Biochemist: The target is large ribosomal subunit protein uL24 from a Candidatus Bathyarchaeota archaeon: MNRQSRNDPSSQKRRVSAHLADDLKTRYSTRAVPIRKGDSVRVLRGEFAGLEGKVDTIDRTHSRVFVEGMTREKTAGGKSSRLSVHASKVILTNLNLSDKWRSSLLEDKAKTARDRDTEEAA

The starting binder is a nanobody, numbered sequentially along its chain: EVQLVESGGGLVQPGGSLRLSCTTSTSLSDIYFMGWYRQAPGKQRELVASIFNEGGTNYADSMKGRFTISRDNARNTVFLEMNNLTTEDTAVYYCNAFFLYPGGRTKDYWGQGTQVTVSS

Modelled complex:
């Protein structure tokens, strides 16, 4: 199976994950999931700390995300430039569930946790 | 459990000013950041301003220059001074206390919201 060597371009695709907000951690019984376009995040650090917005673009090479509303006005030019933030500096506050495969995976995690809790109580 | 008590909302004419207060039941130094958010009818909640426990502040672009967030650690209180208000500032304003723990665990606490209405 040498076509799966360390230089295989598919091995360089990174899943960019972020931690879930507390209510989502409880709902899906997991701490982090890969970020998808359309997910809502809150920025935890930096000049945009506290900002909430939807993920527009994901930079998988640098593990960064572009979030709606994260722009900087350039003083000299008056233009806004888009800014990115590293995925470790955001939490997921709402998940885009339009992809049925993602929804199914998350519900499976939630079911497994409920089954474990029932077994422990017994 | 952290309790947040908001005050200072109300009715004001365009061009007017209001000062919102949010008093917490815990030391502000234990809170990663405090924030003011607002939600107008039919719109998503948006950040207005935030302040870190070390004093750094952030503002949404549309509030820059008109709104000021500040804190009084001795009284466990965060303030939002709002100047030059317009009808577009009409919303329910929420105080938020955000905790970030080692290991990446987070907790949010929200106030009940206080109505700000800007109308002539």
């Amino acid at each position: 199976m040498n076509r799966q060597s360390r230089n295989d371009p598919s091995s360089q695709k990174r899943r960019v994950s972020a931690h879930l907000a507390d209510d989502l951690k409880t709902r899906y019984s997991t701490r982090a999931v890969p970020i998808r376009k359309g997910d809502s995040v809150r920025v935890l650090r930096g000049e945009f700390a506290g900002l909430e917005g939807k993920v527009d673009t994901i930079d998988r090479t640098h593990s960064r995300v572009f979030v709606e509303g994260m722009t900087r006005e350039k003083t000299a030019g008056g233009k806004s430039s888009r800014l990115s933030v590293h995925a470790s500096k955001v939490i997921l506050t709402n998940l885009n569930l339009s992809d049925k495969w993602r929804s199914s995976l998350l519900e499976d995690k939630a079911k497994t946790a409920r089954d474990r809790d029932t077994e422990e109580a017994a | 459990e952290v309790q947040l008590v908001e005050s200072g909302g109300g009715l004001v004419q365009p061009g007017g000013s209001l000062r919102l207060s949010c008093t917490t039941s815990t030391s502000l130094s234990d809170i990663y950041f405090m924030g003011w958010y607002r939600q107008a009818p039919g719109k998503q909640r948006e950040l207005v301003a935030s302040i870190f426990n070390e004093g750094g502040t952030n503002y949404a672009d549309s509030m820059k220059g008109r709104f000021t967030i500040s804190r009084d650690n001795a009284r466990n209180t965060v303030f939002l001074e709002m100047n030059n208000l317009t009808t577009e500032d009409t919303a329910v304003y929420y105080c938020n206390a955000f905790f970030l723990y080692p290991g990446g665990r987070t907790k949010d606490y929200w106030g009940q919201g206080t109505q700000v209405t800007v109308s002539s």

Every structure and binding effect we discuss is computed, not measured.

I only have budget for edits that improve binding. Does F52→M in the binder qualify?

Structural biologist: It qualifies; predicted binding goes up. F52, in the CDR2 loop, rests against target A49, whereas methionine only grazes A49 and L44. Lighter contact doesn't obviously explain a gain, though a flexible chain may be easier to accommodate than a rigid ring. M52 is carried forward.

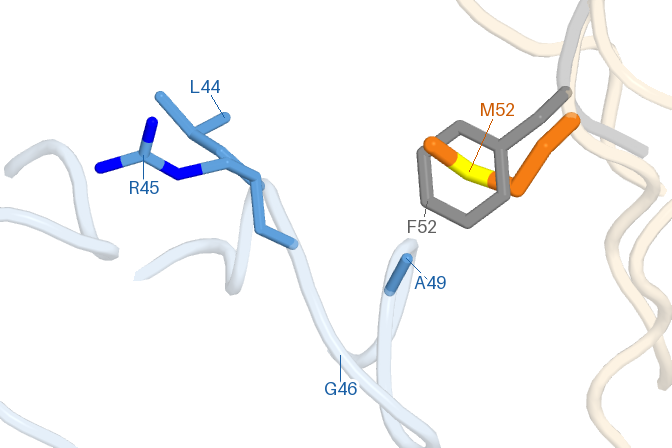
F52→M near target L44, R45 and A49, with the old side chain gray, the new one orange and target residues blue. Dashes in these pictures mark polar contacts in a single prediction; only those that persist from model to model count as bonds in the text.

Biochemist: Is F33→L/S50→A a downgrade from the best design so far?

Structural biologist: No, it is predicted to be a lateral move. In CDR1, F33 lies against target R42 and G50, while leucine meets A49 instead. In CDR2, alanine loses serine's hydrogen bond to the target's A49 backbone, but binder N58 gains one there, which may compensate. Neither edit is kept.

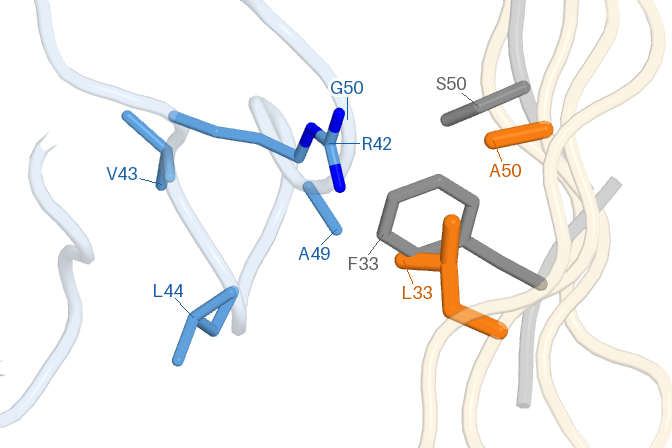
F33→L/S50→A beside target R42, A49 and G50.

Biochemist: What happens to binding with G56→R?

Structural biologist: Predicted binding decreases, so glycine stays. Neither residue at this CDR2 position holds a steady contact with the target, so direct contacts don't explain it. The binder does shift its pose, and the loop may depend on glycine's backbone freedom.

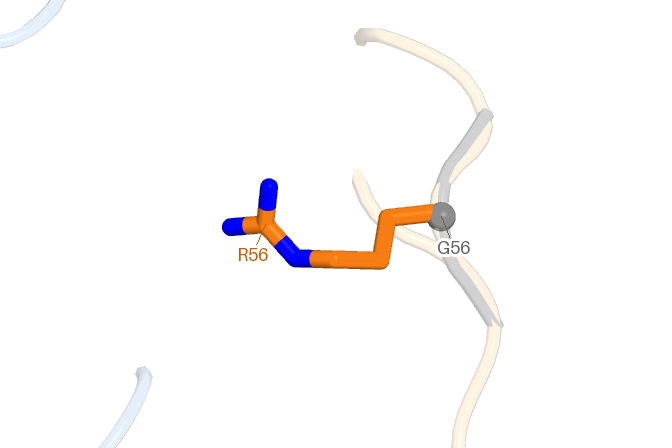
G56→R, with the old binder laid onto the new pose and no target residue close enough to draw.

Biochemist: Does F98→E qualify as an improvement?

Structural biologist: It doesn't; predicted binding falls sharply. F98, in CDR3, sits against target L44 and I91, and with glutamate the binder can't be placed reliably. The likely reason is that a charged group, which is costly to pull out of water, makes a poor cover for these hydrophobic side chains.

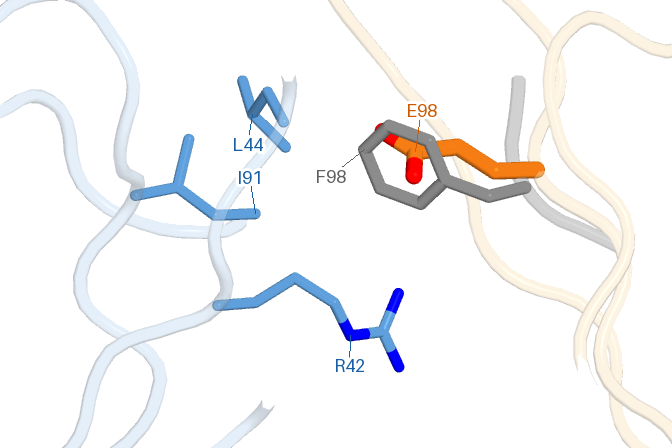
F98→E laid onto the earlier pose, near target R42, L44 and I91.

Biochemist: Should I consider N58→K a downgrade?

Structural biologist: Yes, a predicted downgrade. N58 in CDR2 leans on target E47, while lysine only brushes E47 and A49. Binder Y37, in the framework, also loses its packing against target G50. No salt bridge appears, so an opposite charge nearby doesn't guarantee a useful pairing.

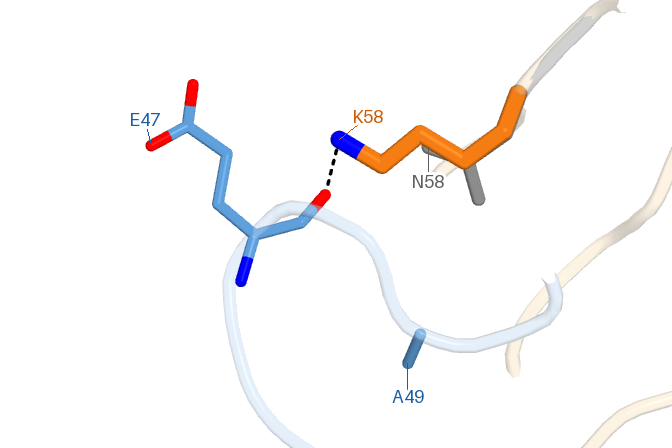
N58→K near target E47 and A49, with the old binder laid onto the new pose.

Biochemist: Suppose Y32→I/D108→Y goes in. What happens?

Structural biologist: Modelled binding drops steeply, and no dependable pose emerges. Y32 in CDR1 hydrogen-bonds to the target's L44 backbone, and D108 in CDR3 forms a salt bridge with target R42. Isoleucine has no hydroxyl and tyrosine no negative charge, so either edit could be responsible.

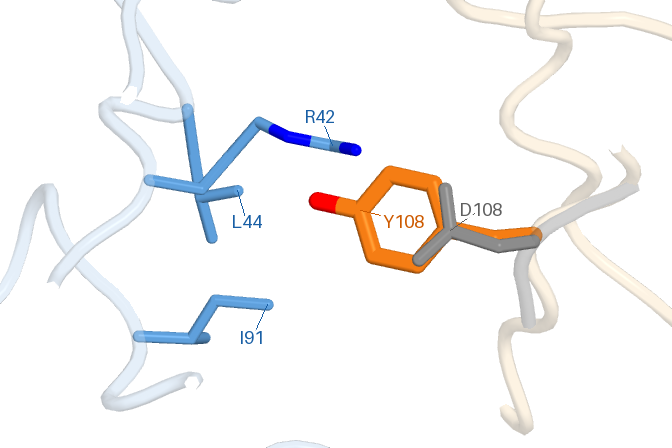
D108→Y laid onto the earlier pose, near target R42, L44 and I91.

Biochemist: Would F33→W/N58→D earn a place in my budget?

Structural biologist: It wouldn't; predicted binding is far weaker. Tryptophan keeps the ring's contacts with target R42 and G50 and adds L44. Aspartate, however, leaves target E47 and merely skims G50 and L51, while binder Y37 stops packing against G50. Repulsion from E47 or crowding by the larger ring is plausible, but this candidate can't separate them.

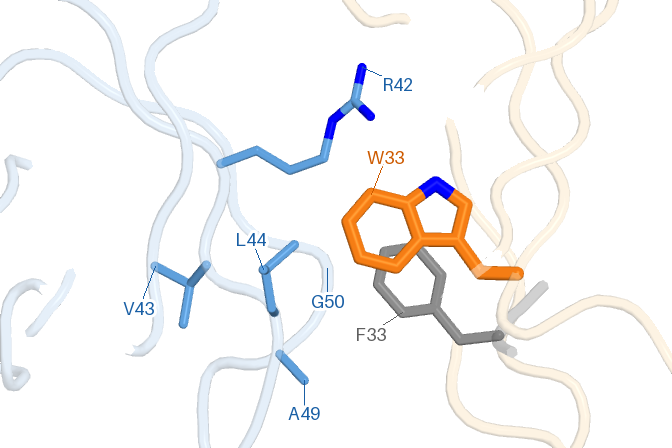
F33→W beside target R42, L44 and G50.

Biochemist: Is G104→I a step down from the best design so far?

Structural biologist: No, a predicted step up. G104 in CDR3 hardly reaches target K25. Isoleucine settles against target H19 and hydrogen-bonds to K25 through its own backbone, while binder T106 gains a backbone hydrogen bond to target D22. The added side chain probably helps seat this stretch of loop. I104 is carried forward with M52.

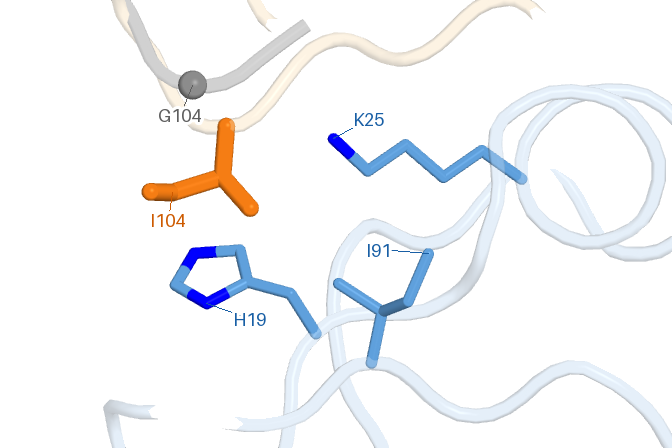
G104→I near target H19, K25 and I91.

Biochemist: What does M52→A/T106→N do to binding?

Structural biologist: Predicted binding increases. Alanine gives up methionine's faint contacts. In CDR3, T106 hydrogen-bonds with target D22 and touches I91, whereas asparagine bonds to the backbones of L20 and D22 and nestles against A21 and D22. Its amide is well suited to pairing with exposed backbone.

The pose also shifts. Binder F33 gains target L44 and A49, binder Y37 trades its G50 contacts for a hydrogen bond to target E52, and binder R45 loses its salt bridge with E52. Neither edit can take sole credit, and both are kept alongside I104.

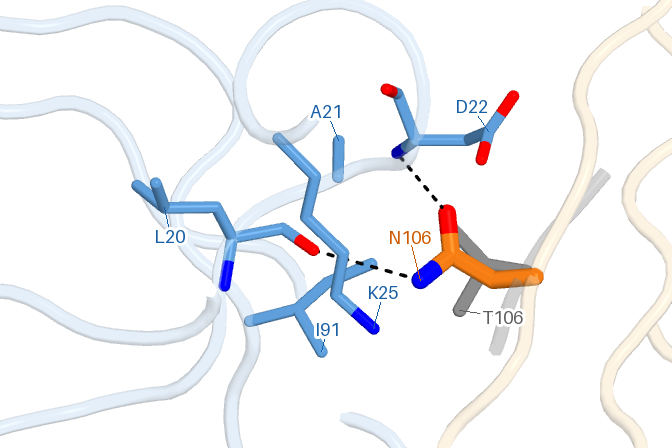
T106→N beside target L20, A21, D22 and I91.

Biochemist: Does N106→K count as an improvement?

Structural biologist: It doesn't; computed binding goes down a long way. Lysine lies against target L44 and I91 and gives up the backbone bonds to L20 and D22. Elsewhere, binder N58 loses its bond to the target's E47 backbone, and binder F98 and L100 lose their packing against target R42 and L44, respectively. The long, charged chain seems to disturb much of the interface.

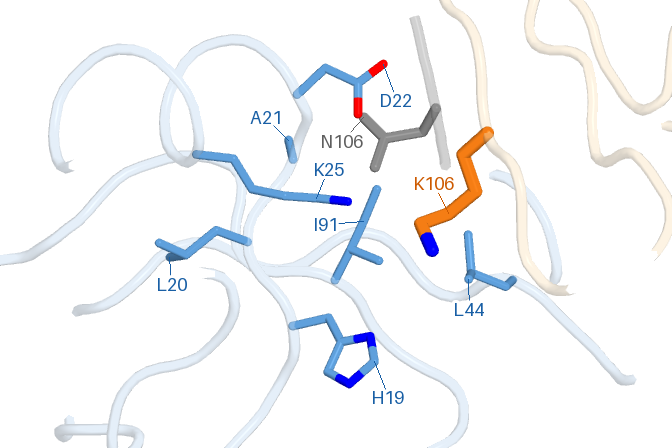
N106→K with target L20, D22, L44 and I91.

Biochemist: Would you call N106→L/D108→E a downgrade?

Structural biologist: Yes, a large one in the predictions, with no trustworthy pose. Leucine is about asparagine's size but has no amide to offer the target's L20 and D22 backbone. Glutamate keeps the charge that pairs with target R42, though its extra length may spoil the geometry. Their separate effects are unknown.

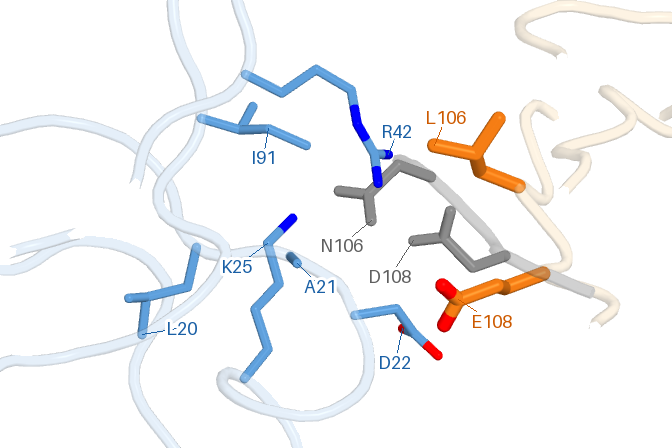
N106→L/D108→E laid onto the earlier pose, near target L20, D22 and R42.

Biochemist: And if I104→E/N106→K is introduced?

Structural biologist: Expected binding decreases greatly. Isoleucine's contact with target H19 disappears, and glutamate finds no lasting partner. Lysine only skims target D22, where asparagine was hydrogen-bonded. Binder Y101 gains a hydrogen bond to target R45, apparently too little to compensate. Since N106→K alone is so costly, I can't tell how much the glutamate matters.

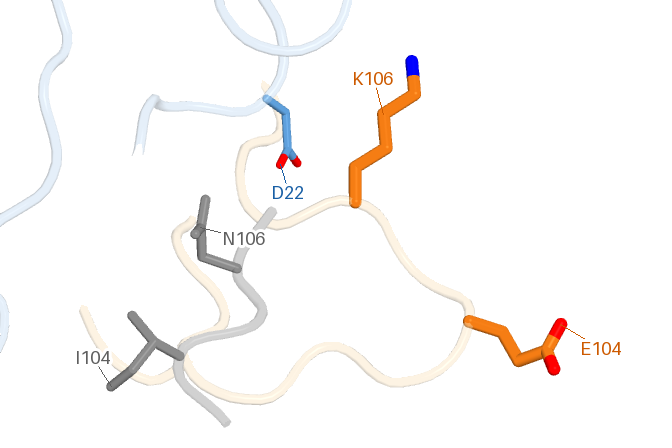
I104→E/N106→K near target D22, with the old binder laid onto the new pose.

Biochemist: Does F33→I qualify for the budget?

Structural biologist: It doesn't; predicted binding is about flat. Phenylalanine now spans target R42, V43, L44, A49 and G50, while isoleucine retains just G50. The contacts don't explain why that costs so little, but a smaller hydrophobic side chain appears sufficient here. F33 stays.

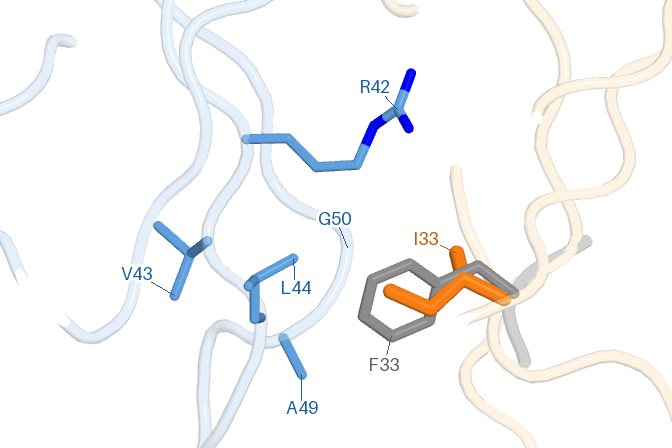
F33→I beside target R42, V43, L44, A49 and G50.

Biochemist: Is Y32→D/N106→T a downgrade from the best design so far?

Structural biologist: Yes, it is modelled as a downgrade. Aspartate loses tyrosine's hydrogen bond to the target's L44 backbone and finds no stable replacement. The restored threonine hydrogen-bonds with target D22 and touches I91, but lacks the bond to L20. Position 32 looks the likelier cause, though this pair doesn't establish that.

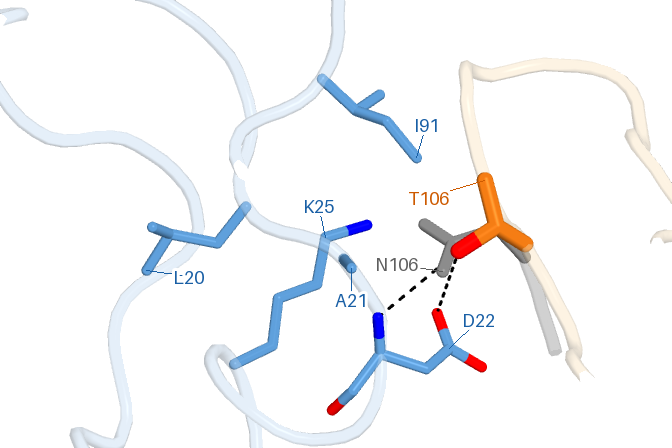
N106→T near target L20, D22 and I91.

Biochemist: What happens with Y32→D alone?

Structural biologist: Predicted binding decreases severely, and the binder's placement becomes uncertain. Aspartate is probably too short to reach the target's L44 backbone, and it cannot donate a hydrogen bond as tyrosine can. This isolates Y32 as important, although the contacts don't explain why the loss is milder with threonine at 106.

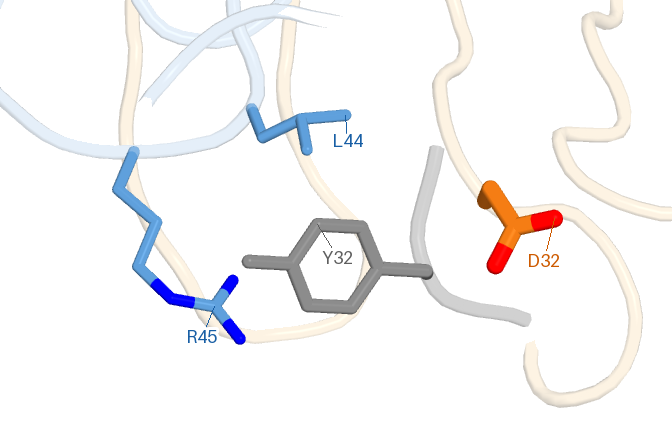
Y32→D near target L44 and R45.

Biochemist: Does D30→Y/N58→K make the cut?

Structural biologist: It doesn't; computed binding is much weaker, with no convincing pose. D30 in CDR1 has no steady target contact, but N58 now hydrogen-bonds to the backbones of target E47 and A49 and lies against F48 and L51. Losing that fits the earlier setback with N58→K, though the tyrosine may contribute too.

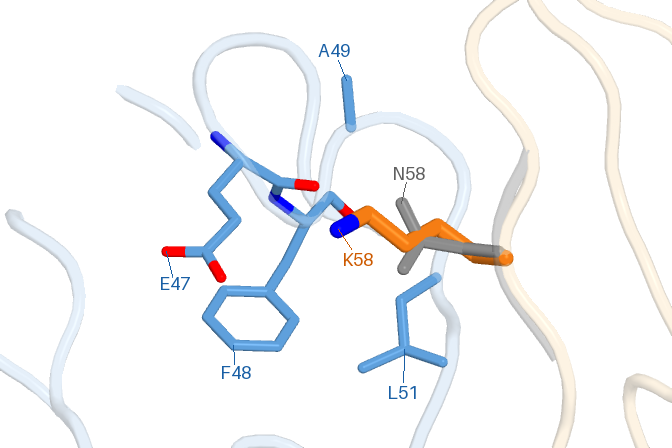
N58→K laid onto the earlier pose, near target E47, F48, A49 and L51.

Biochemist: Should S50→D be considered a downgrade?

Structural biologist: Yes, a major predicted downgrade, and no reliable complex emerges. Binder S50 now tucks against target G50 and hydrogen-bonds to its backbone. Alanine was tolerated alongside F33→L in an earlier design, so the trouble is probably added charge and bulk in a tight spot, more than the missing hydroxyl.

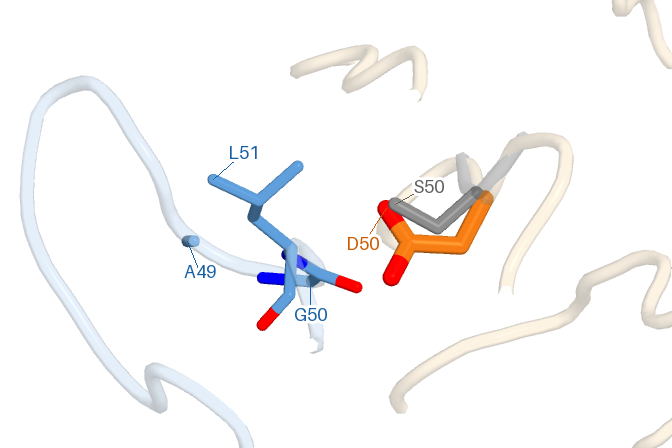
S50→D laid onto the earlier pose, near target A49, G50 and L51.

Biochemist: Which design is best overall?

Structural biologist: The one carrying F52→A/G104→I/T106→N relative to the start. It is predicted to bind far better than the starting nanobody, with a confidently modelled interface: EVQLVESGGGLVQPGGSLRLSCTTSTSLSDIYFMGWYRQAPGKQRELVASIANEGGTNYADSMKGRFTISRDNARNTVFLEMNNLTTEDTAVYYCNAFFLYPGIRNKDYWGQGTQVTVSS

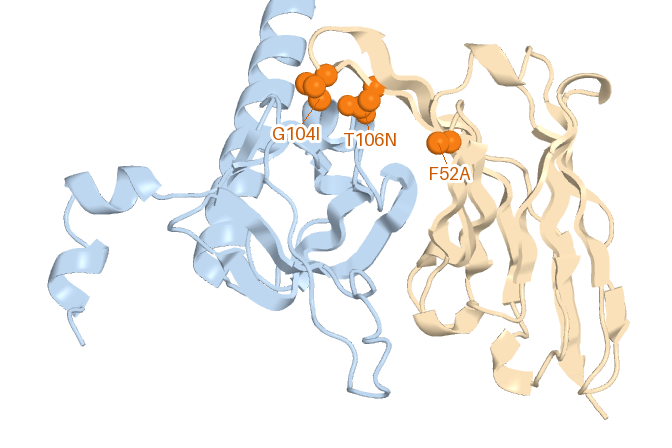
The whole final complex, with the target pale blue, the binder pale orange and side chains that differ from the start as orange spheres.

Biochemist: So what does this target want from a binder?

Structural biologist: The predictions favor hydrophobic cover combined with hydrogen bonds to the target's backbone. Binder F98 covers target L44 and I91, with help at L44 from binder L100 and F33, and position 33 also accepts a smaller hydrophobic residue. Binder Y32 reaches the target backbone at L44, S50 at G50, N58 at E47 and A49, and N106 at L20 and D22. Compact, neutral polar side chains suit 50, 58 and 106, where threonine is also workable.

Around these, the predictions favor isoleucine over glycine at 104, against target H19, and something slimmer than phenylalanine at 52. In the final model, binder D108 and K107 form salt bridges with target R42 and D22, respectively, while framework Y37 and L47 meet the target strand around E52, though no candidate isolates their contributions.

They argue against negative charge at binder positions 32, 50 and 98, lysine at 58 or 106, and arginine at 56. Where the target offers backbone or hydrophobic surface, they favor an uncharged partner of suitable size.